Candidate Replacements in a Small Helical Binder for the Regulator PadR: Problems and Solutions

The surface to be covered combines two kinds of ground. One part is helical, with small glycines beside tyrosine, leucine and proline; the other is a strand region with an exposed tryptophan and positively charged arginine and lysine. It belongs to PadR, a PadR-family transcriptional regulator from Actinomycetes. The binder is an 81-residue helical miniprotein.

Target sequence: MDSDRRAQWLRGVLAPCVLALLARRESYGYELARELAAAGLGEIPGGTLYPLLLRLERDHLVESVWREGTTGPARKYYRATTAGRRALRELTADWEVFSRGVASILGKGQA
Starting binder sequence: MKELIEKFKKIDFGGSKEHLAKMDKEAIEYIRKNKDKLSKEEKDLLFQLSELLYMFSHEKEVDKEAIELFKEALEKLEKLQ

Predicted starting complex, target first:
């Protein structure tokens, strides 16, 4: 996929993706970037990911904890809050409707 | 703290990944050595700086927005001194 196109499409969905990952388990910035890349969303630079994490925390959808480190250096870890999990359910439902509409239109163009 | 801040002001973000990783390690060691003396605000800012340095050490190119976030956090930390 063209990197400019990927970036354009990600702007609308990156927050739900990050929130979903953090709802599964707590994580830190670099680990999140690795998981997003492994899912095929490309390399997400820190200048994109870190402001998103700060916004999610400011909006109380995620919270952070300081870990002293058991297998690595101390890191700021993020996790989804109760409000974040509720928001994720709504975002997921909205995405299902939206993405089906987009796919329907794109499919018509190929017929 | 003051020595760490002055060192971070001189970071070459276009430098080697090893250099950036070393700077991250210095932030973490400072937190470990001083955790009982640091305020919550100071710890939050030091971990912010560390998180950004860790990401910088793993990125092919460090973007300008991330550098500005680093500089903003560093300025806030300096003002707390």
């Amino acid at each position: 996929m063209d990197s400019d196109r990927r970036a354009q499409w990600l702007r609308g969905v990156l927050a739900p993706c990050v929130l979903a990952l953090l709802a599964r388990r707590e994580s830190y910035g670099y680990e999140l970037a690795r998981e997003l890349a492994a899912a095929g969303l490309g390399e997400i630079p820190g200048g994109t990911l870190y402001p998103l994490l700060l916004r999610l925390e400011r909006d109380h959808l995620v919270e952070s904890v300081w870990r002293e480190g058991t297998t690595g250096p101390a890191r700021k870890y993020y996790r989804a809050t109760t409000a974040g999990r509720r928001a994720l359910r709504e975002l997921t439902a909205d995405w299902e409707v939206f993405s089906r509409g987009v796919a329907s239109i794109l499919g018509k163009g190929q017929a | 703290m003051k020595e760490l801040i002055e060192k971070f002001k001189k970071i070459d973000f276009g430098g080697s990944k090893e250099h950036l990783a070393k700077m991250d390690k210095e932030a973490i060691e400072y937190i470990r050595k001083n955790k009982d003396k640091l305020s919550k605000e100071e710890k939050d800012l030091l971990f912010q700086l560390s998180e950004l340095l860790y990401m910088f050490s793993h990125e092919k190119e460090v973007d300008k927005e991330a550098i500005e976030l680093f500089k903003e956090a560093l300025e806030k930390l300096e003002k707390l001194q």

In the starting model, the binder's helix 3 supplies most of the contacts. Binder L52 and M55 meet the helical ground around target Y50, G29 and G46, while binder F47 lies against target W66 and K76. Binder D24, on helix 2, pairs with target R75, and binder L69, on helix 4, touches target P51.

All structures and outcomes here are computed, not measured, so real binding could turn out differently. Each candidate is compared with the current lead, which changes only when a candidate ranks better.

1. Problem: Three binder positions become lysine together: R32->K on helix 2, and F47->K and Q48->K on helix 3. How does the candidate fare?
Solution: It ranks far worse, and the current lead stays. F47 had rested on target W66 and K76, Q48 on target Y50, and R32 had only grazed E68 and A74. The new complex is not modelled reliably enough to read its contacts. Extra positive charge near target K76 may be unfavorable, but the trio does not show which replacement matters most.

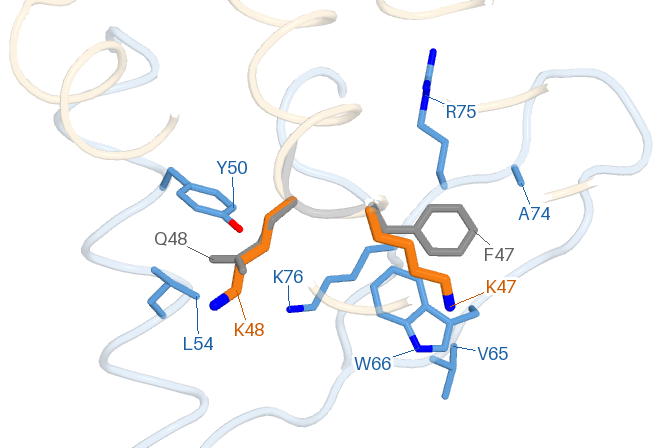
Close-up of F47->K and Q48->K laid onto the earlier design's pose, with old side chains gray, new ones orange and target residues Y50, L54, V65, W66, A74, R75 and K76 blue. Here and below, any dashes link polar atoms that lie close in one sampled model; some don't hold up in repeat predictions, and the text doesn't count them.

2. Problem: D44->T swaps an acidic side chain on helix 3 for a small, uncharged polar one. Does the modelled interface change?
Solution: It deteriorates, and the candidate is set aside. D44 has no lasting contact with the target in the current lead, and the threonine version gives no dependable arrangement to compare. The contacts therefore leave this result unexplained.

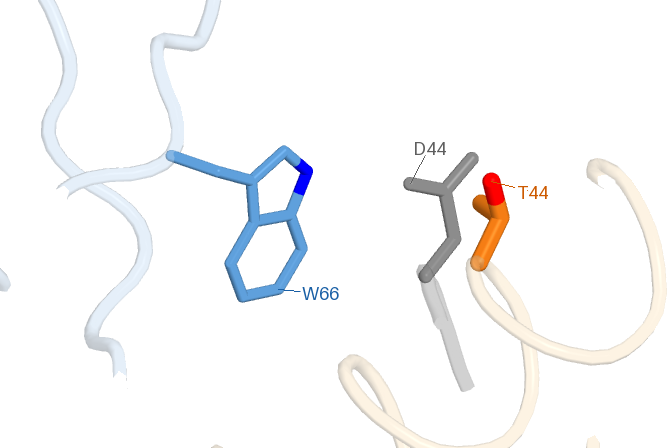
Close-up of D44->T, with target residue W66 drawn.

3. Problem: E51->Q, in the middle of helix 3, keeps the side chain's length but removes its negative charge. Is the charge dispensable?
Solution: The candidate ranks worse, so glutamate stays. E51's side chain hydrogen-bonds to the backbone of target G29 and also touches Y50. No trustworthy contacts can be read for glutamine. Losing a negative charge on a surface that includes target R75 and K76 is a likely cost.

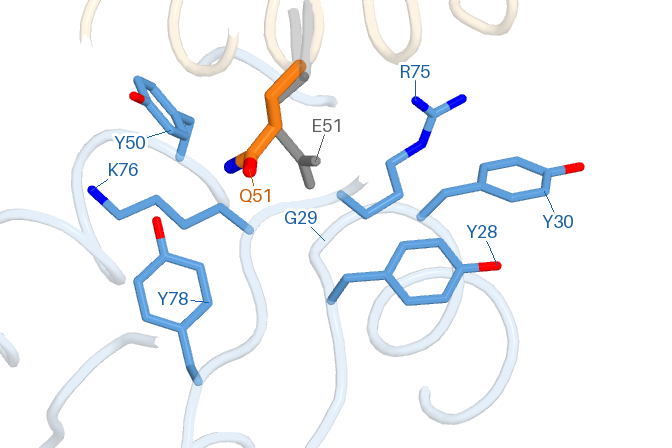
Close-up of E51->Q, with target residues Y28, G29, Y30, Y50, R75, K76 and Y78 drawn.

4. Problem: K43->Y and Y54->L on helix 3 are combined with D63->Y in the following loop. What does this exchange of aromatic, charged and aliphatic groups do?
Solution: It makes the candidate rank far worse; the current lead is unchanged. Y54 had contacted target Y30 and R75, and D63's side chain had bonded to the backbone of G47, whereas K43 had no lasting contact. The new arrangement is too uncertain to interpret. Loss of Y54's aromatic ring may contribute, but the three effects cannot be separated.

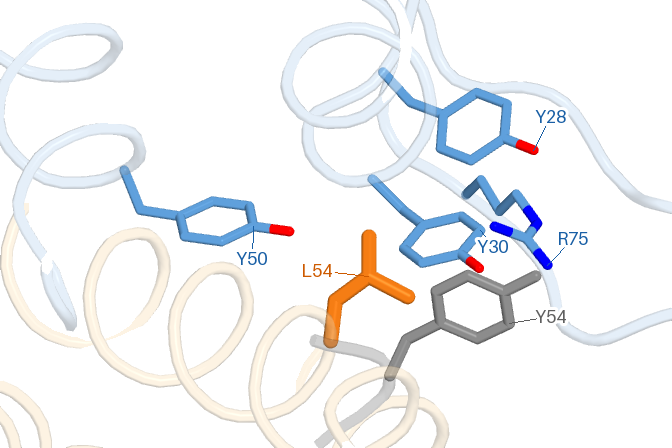
Close-up of Y54->L, with target residues Y28, Y30, Y50 and R75 drawn.

5. Problem: L52->N puts a polar amide where helix 3 has a greasy leucine. Can the site accept it?
Solution: The modelled interface deteriorates greatly, and L52 is retained. Leucine rests against target Y50; with asparagine, the prediction no longer settles on a credible complex. A polar side chain probably makes a poorer partner for this tyrosine's ring.

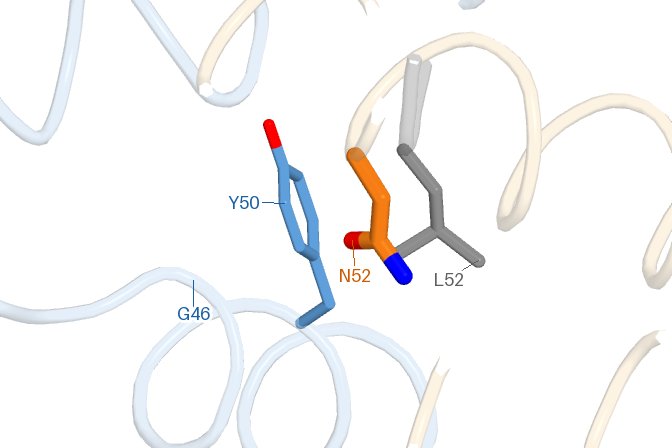
Close-up of L52->N, with target residues G46 and Y50 drawn.

6. Problem: F47->Y adds only a hydroxyl group to an aromatic side chain on helix 3. Is so small a replacement tolerated?
Solution: No: this candidate ranks far worse and is not carried forward. Phenylalanine touches target W66 and K76, but the tyrosine version offers no reliable contacts for comparison. Aromatic character alone evidently does not secure a good prediction here, and the contacts do not reveal why.

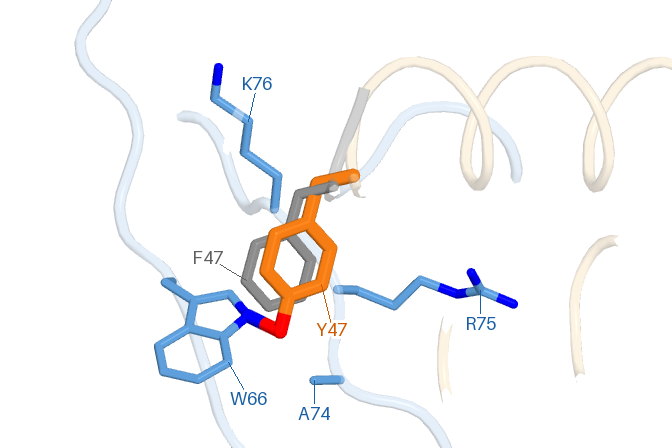
Close-up of F47->Y, with target residues W66, A74, R75 and K76 drawn.

7. Problem: R32->V replaces a long, charged side chain on helix 2 with a short hydrophobic one. What follows?
Solution: The candidate ranks about the same, so the current lead remains. Arginine makes only slight contact with target E68 and A74; valine makes similarly slight contact with W66. Exchanging one weak set of contacts for another fits the flat result.

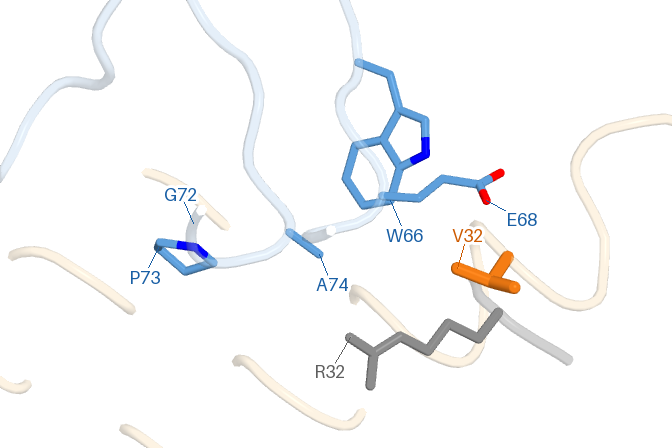
Close-up of R32->V, with target residues W66, E68, G72, P73 and A74 drawn.

8. Problem: F47->K is now tried alone on helix 3. How does lysine do without accompanying replacements?
Solution: It ranks far worse, and phenylalanine stays. The original ring contacts target W66 and K76; no dependable lysine contacts emerge. Placing a second positive charge near K76 is a plausible drawback. This single replacement is enough to produce a large predicted loss.

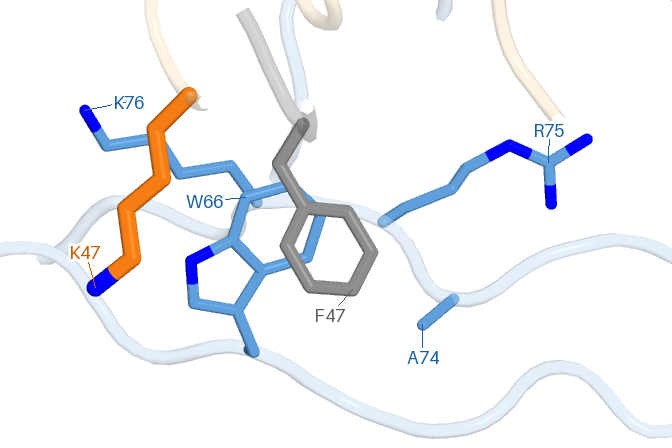
Close-up of F47->K, with target residues W66, A74, R75 and K76 drawn.

9. Problem: R32->K is also tested alone, preserving the positive charge on helix 2. Does the ranking move?
Solution: It holds about level, and the current lead is kept. Arginine's slight contacts with target E68 and A74 give way to lysine resting on W66. The new contact brings no clear predicted gain, perhaps because the charge is unchanged and the original contacts were weak.

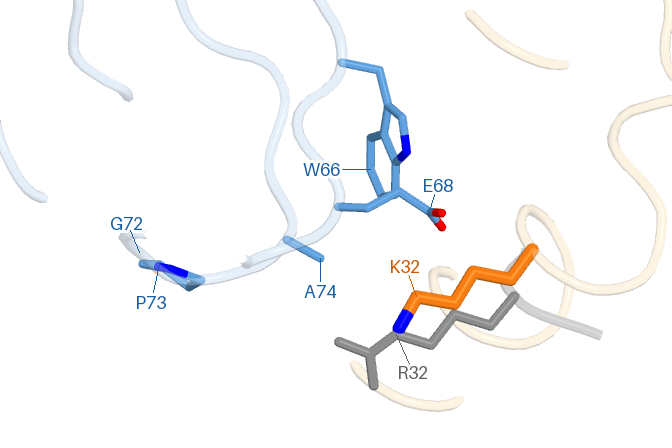
Close-up of R32->K, with target residues W66, E68, G72, P73 and A74 drawn.

10. Problem: E51->Y introduces a large aromatic side chain at the acidic position in helix 3. Is bulk a useful substitute for charge?
Solution: The candidate ranks far worse, leaving E51 in place. Glutamate's bond to the backbone of target G29 and its contact with Y50 have no readable replacement. As with glutamine, the negative charge is gone, which may hurt beside a basic part of the target.

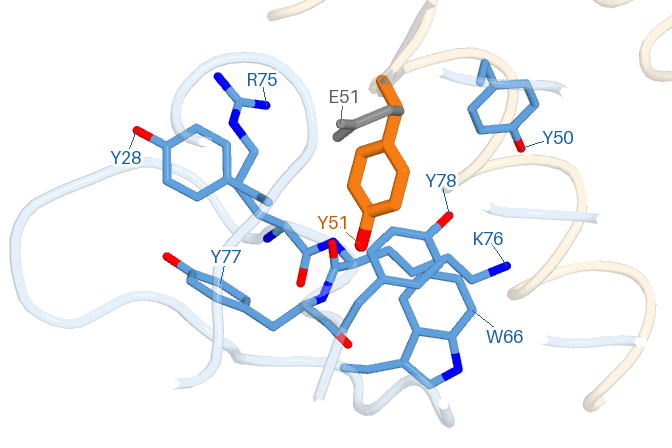
Close-up of E51->Y laid onto the earlier design's pose, with target residues Y28, Y50, W66, R75, K76, Y77 and Y78 drawn.

11. Problem: D24->T on helix 2, F47->W on helix 3 and L69->I on helix 4 are made together. Does the combination help?
Solution: The modelled interface deteriorates greatly, and none of the three is adopted. D24 had formed a salt bridge with target R75, F47 had met W66 and K76, and L69 had touched P51. Threonine cannot keep D24's charge pairing, a probable loss, but the shares of the other two replacements remain unknown.

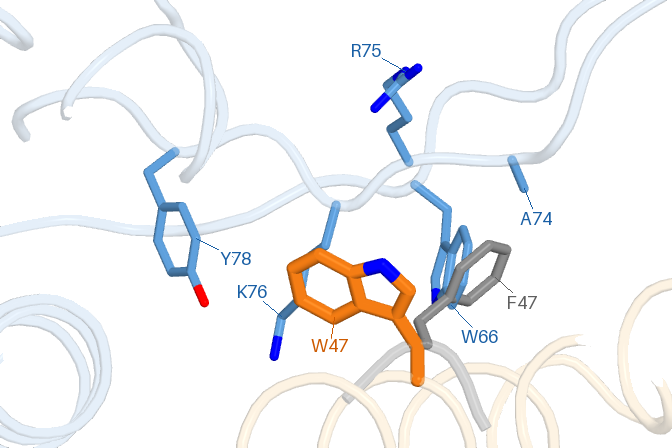
Close-up of F47->W, with target residues W66, A74, R75, K76 and Y78 drawn.

12. Problem: F47->P places a compact, uncharged residue in helix 3. What happens to the contacts around the target's tryptophan?
Solution: The modelled interface improves, and this candidate becomes the current lead. Proline still touches target W66 and K76, while binder I31 gains contact with W66. That added hydrophobic contact may help, though it does not fully explain why proline succeeds.

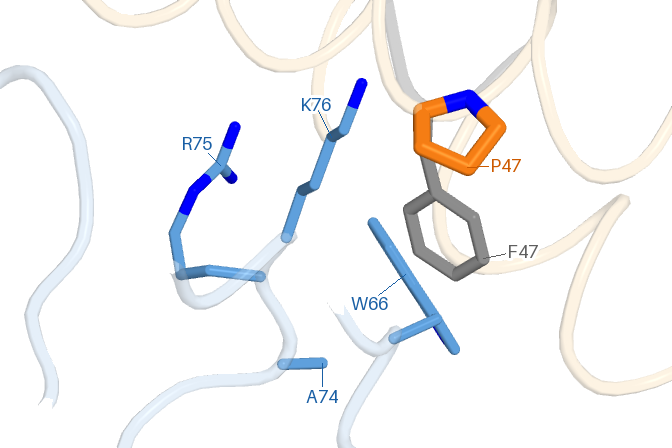
Close-up of F47->P, with target residues W66, A74, R75 and K76 drawn.

13. Problem: E51->D shortens the acidic side chain on helix 3 without removing its charge. Is length or charge the more useful feature?
Solution: The candidate ranks better and becomes the current lead. In the previous lead, E51 bonds to the backbone of target G29 and to Y78, and touches Y50. D51 gives up those bonds, keeps Y50 and forms a salt bridge with R75. Binder E65 gains contact with G47, while Q48 loses its hydrogen bond to Y50. The new charge pairing is a likely advantage.

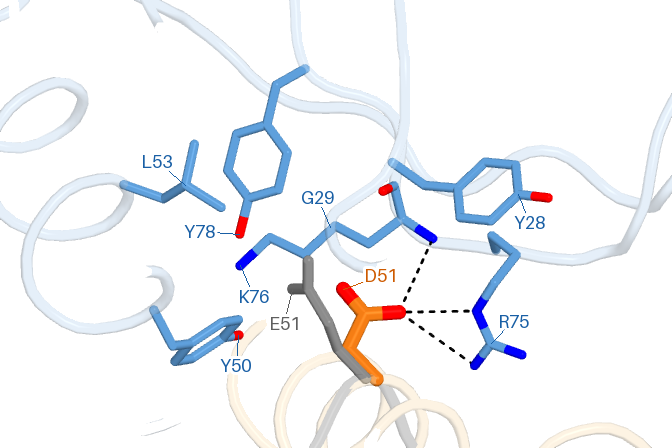
Close-up of E51->D, with target residues Y28, G29, Y50, L53, R75, K76 and Y78 drawn.

14. Problem: D63->F exchanges a loop acid for a hydrophobic ring. Can the ring do the acid's job?
Solution: It ranks far worse, so D63 remains. Aspartate touches target P45 and bonds to the backbone of G47; phenylalanine touches both residues but lacks that side-chain bond. Binder K35 gains a salt bridge with E68 and E59 meets P45, while E65 loses G47. Giving up the polar interaction may outweigh these gains.

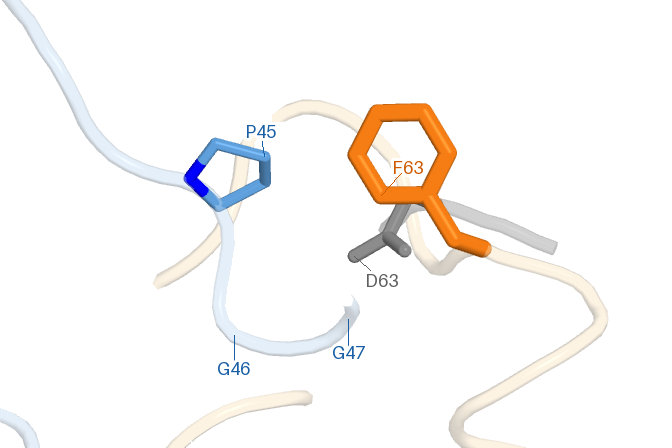
Close-up of D63->F, with target residues P45, G46 and G47 drawn.

15. Problem: D24->W on helix 2, D63->W in the loop and L69->A on helix 4 are combined. How does the candidate compare?
Solution: It ranks far worse, and the current lead stands. D24's salt bridge with target R75, D63's contacts with P45 and the G47 backbone, and L69's contact with P51 cannot be followed into a dependable new model. Removing two acids probably costs favorable polar contacts, but no single replacement can be blamed.

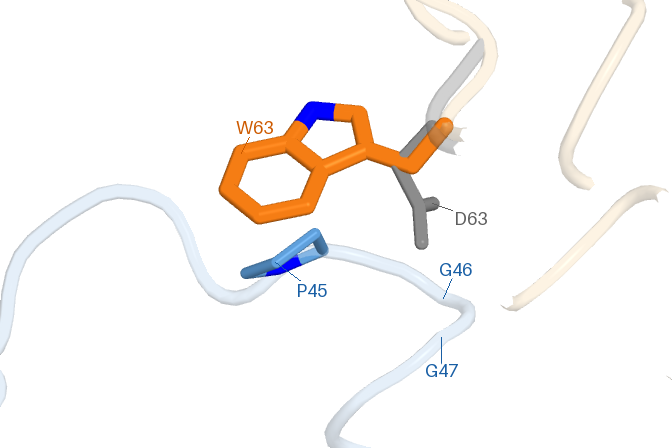
Close-up of D63->W laid onto the earlier design's pose, with target residues P45, G46 and G47 drawn.

16. Problem: R32->Y trades a positive charge on helix 2 for an aromatic ring. Does the newer lead accept it?
Solution: The candidate ranks worse, and arginine is kept. In this lead, R32 forms a salt bridge with target E68; tyrosine only grazes that residue. Loss of the opposite-charge pairing is the likely reason.

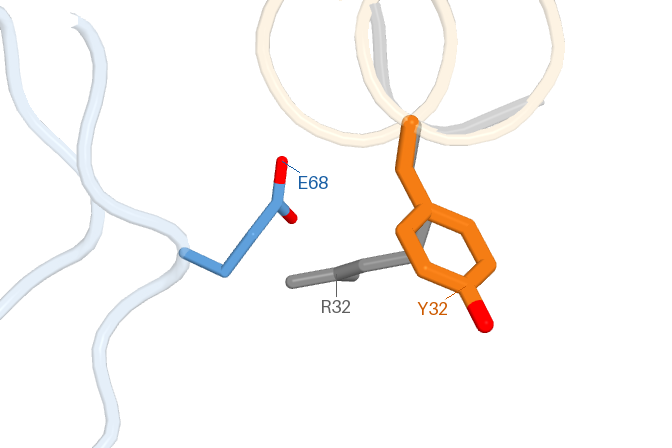
Close-up of R32->Y, with target residue E68 drawn.

17. Problem: I31->Y and R32->K on helix 2 join H58->Y on helix 3. What do two new rings and a conserved charge achieve?
Solution: The modelled interface deteriorates greatly; all three are left behind. Y31 still meets target W66 and Y58 still meets Y30, but K32 loses R32's salt bridge with E68. Binder K35 gains one with the same residue. These contacts do not account for so large a drop, nor separate the replacements.

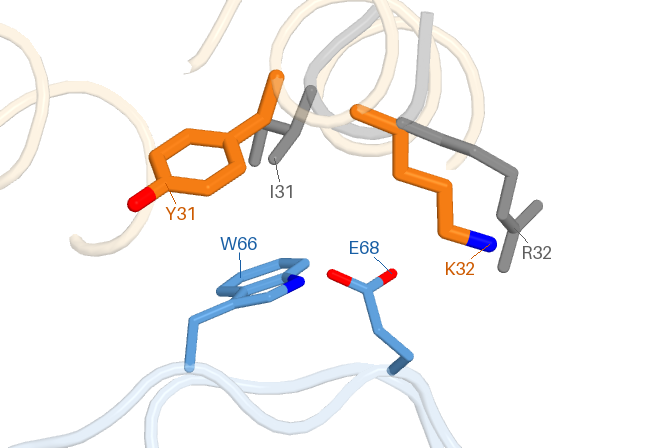
Close-up of I31->Y and R32->K, with target residues W66 and E68 drawn.

18. Problem: K43->M and Q48->T on helix 3 are paired with L69->F on helix 4. Is the group worth carrying forward?
Solution: It ranks far better and becomes the current lead. M43 gains contact with target W66, T48 hydrogen-bonds to K76, and F69 extends L69's contact with P51 to Y50 and L54. D44's backbone also bonds to K76. Some contacts disappear, including D63's bond to the G47 backbone. Broader hydrophobic contact probably helps, but the credit belongs to the group.

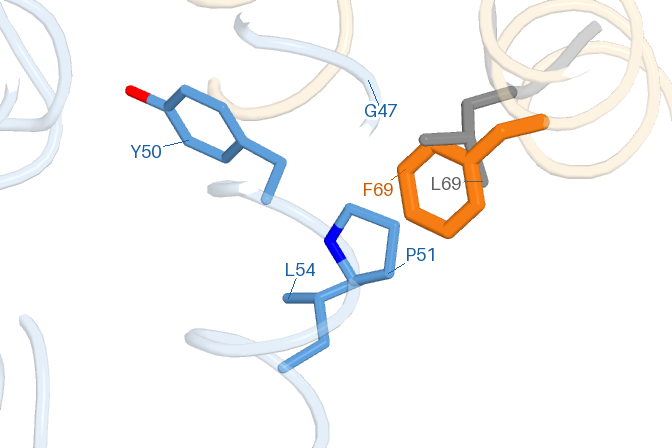
Close-up of L69->F, with target residues G47, Y50, P51 and L54 drawn.

19. Problem: E75->S removes a charge from helix 4. Does this position affect the interface?
Solution: The ranking is essentially unchanged, so E75 stays. Neither glutamate nor serine has a lasting contact with the target, which fits the neutral result.

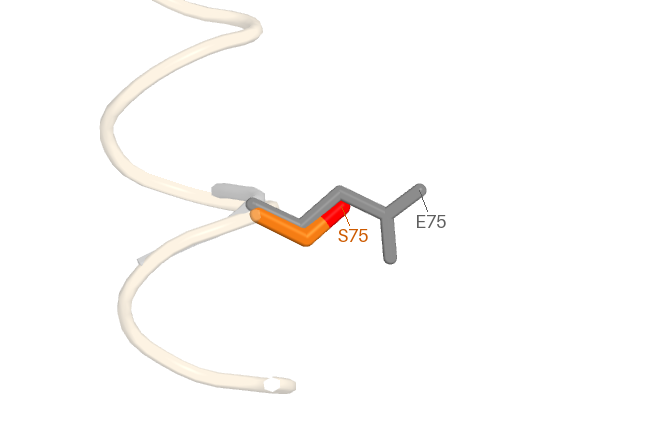
Close-up of E75->S, with no target residue close enough to be drawn.

The overall best is the candidate from trial 18. It carries K43->M, F47->P, Q48->T, E51->D and L69->F, and ranks far better than the starting design.

Final binder sequence: MKELIEKFKKIDFGGSKEHLAKMDKEAIEYIRKNKDKLSKEEMDLLPTLSDLLYMFSHEKEVDKEAIEFFKEALEKLEKLQ

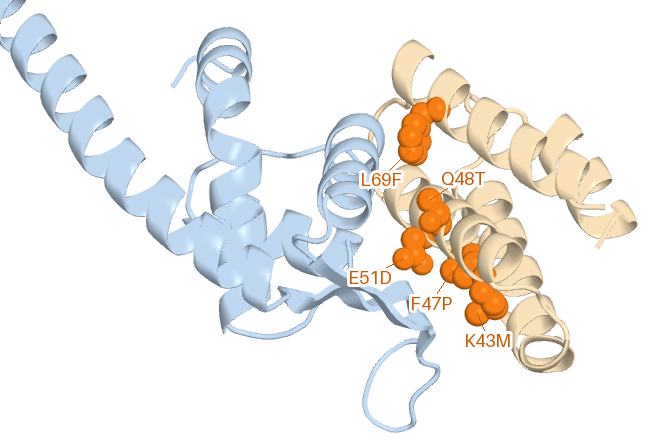
The whole final complex, with the target pale blue, the binder pale orange and the side chains that differ from the start shown as orange spheres.

What this target wants from a binder, as far as the predictions go, is a hydrophobic helix face edged with well-placed acids. Against target Y50 and its neighbors, they favor leucine at binder 52 and support M55. Phenylalanine at 69 looks promising, but it was tested only in company. Y54 contacts target Y30 and R75 in the final model, though its replacement was never isolated.

Near target R75, the predictions favor a short acid at binder 51: aspartate ranks better than glutamate, while glutamine and tyrosine rank worse than glutamate. D24 also pairs with R75, but its replacements came only in groups. Beside target W66 and K76, proline is the favored choice at 47; lysine and tyrosine alone fare far worse than phenylalanine. M43 and T48 make useful-looking contacts here, without separate proof of their value.

At binder 32, arginine can pair with target E68. Lysine and valine were neutral in an earlier lead, so the need for arginine depends on context. At 63, avoid assuming that an aromatic ring can replace aspartate: phenylalanine alone ranks far worse. Yet the final model lacks D63's earlier bond to G47, so that bond is not essential in every context. The broad caution is to avoid added positive charge near K76, polar groups against Y50, and the loss of acids facing R75.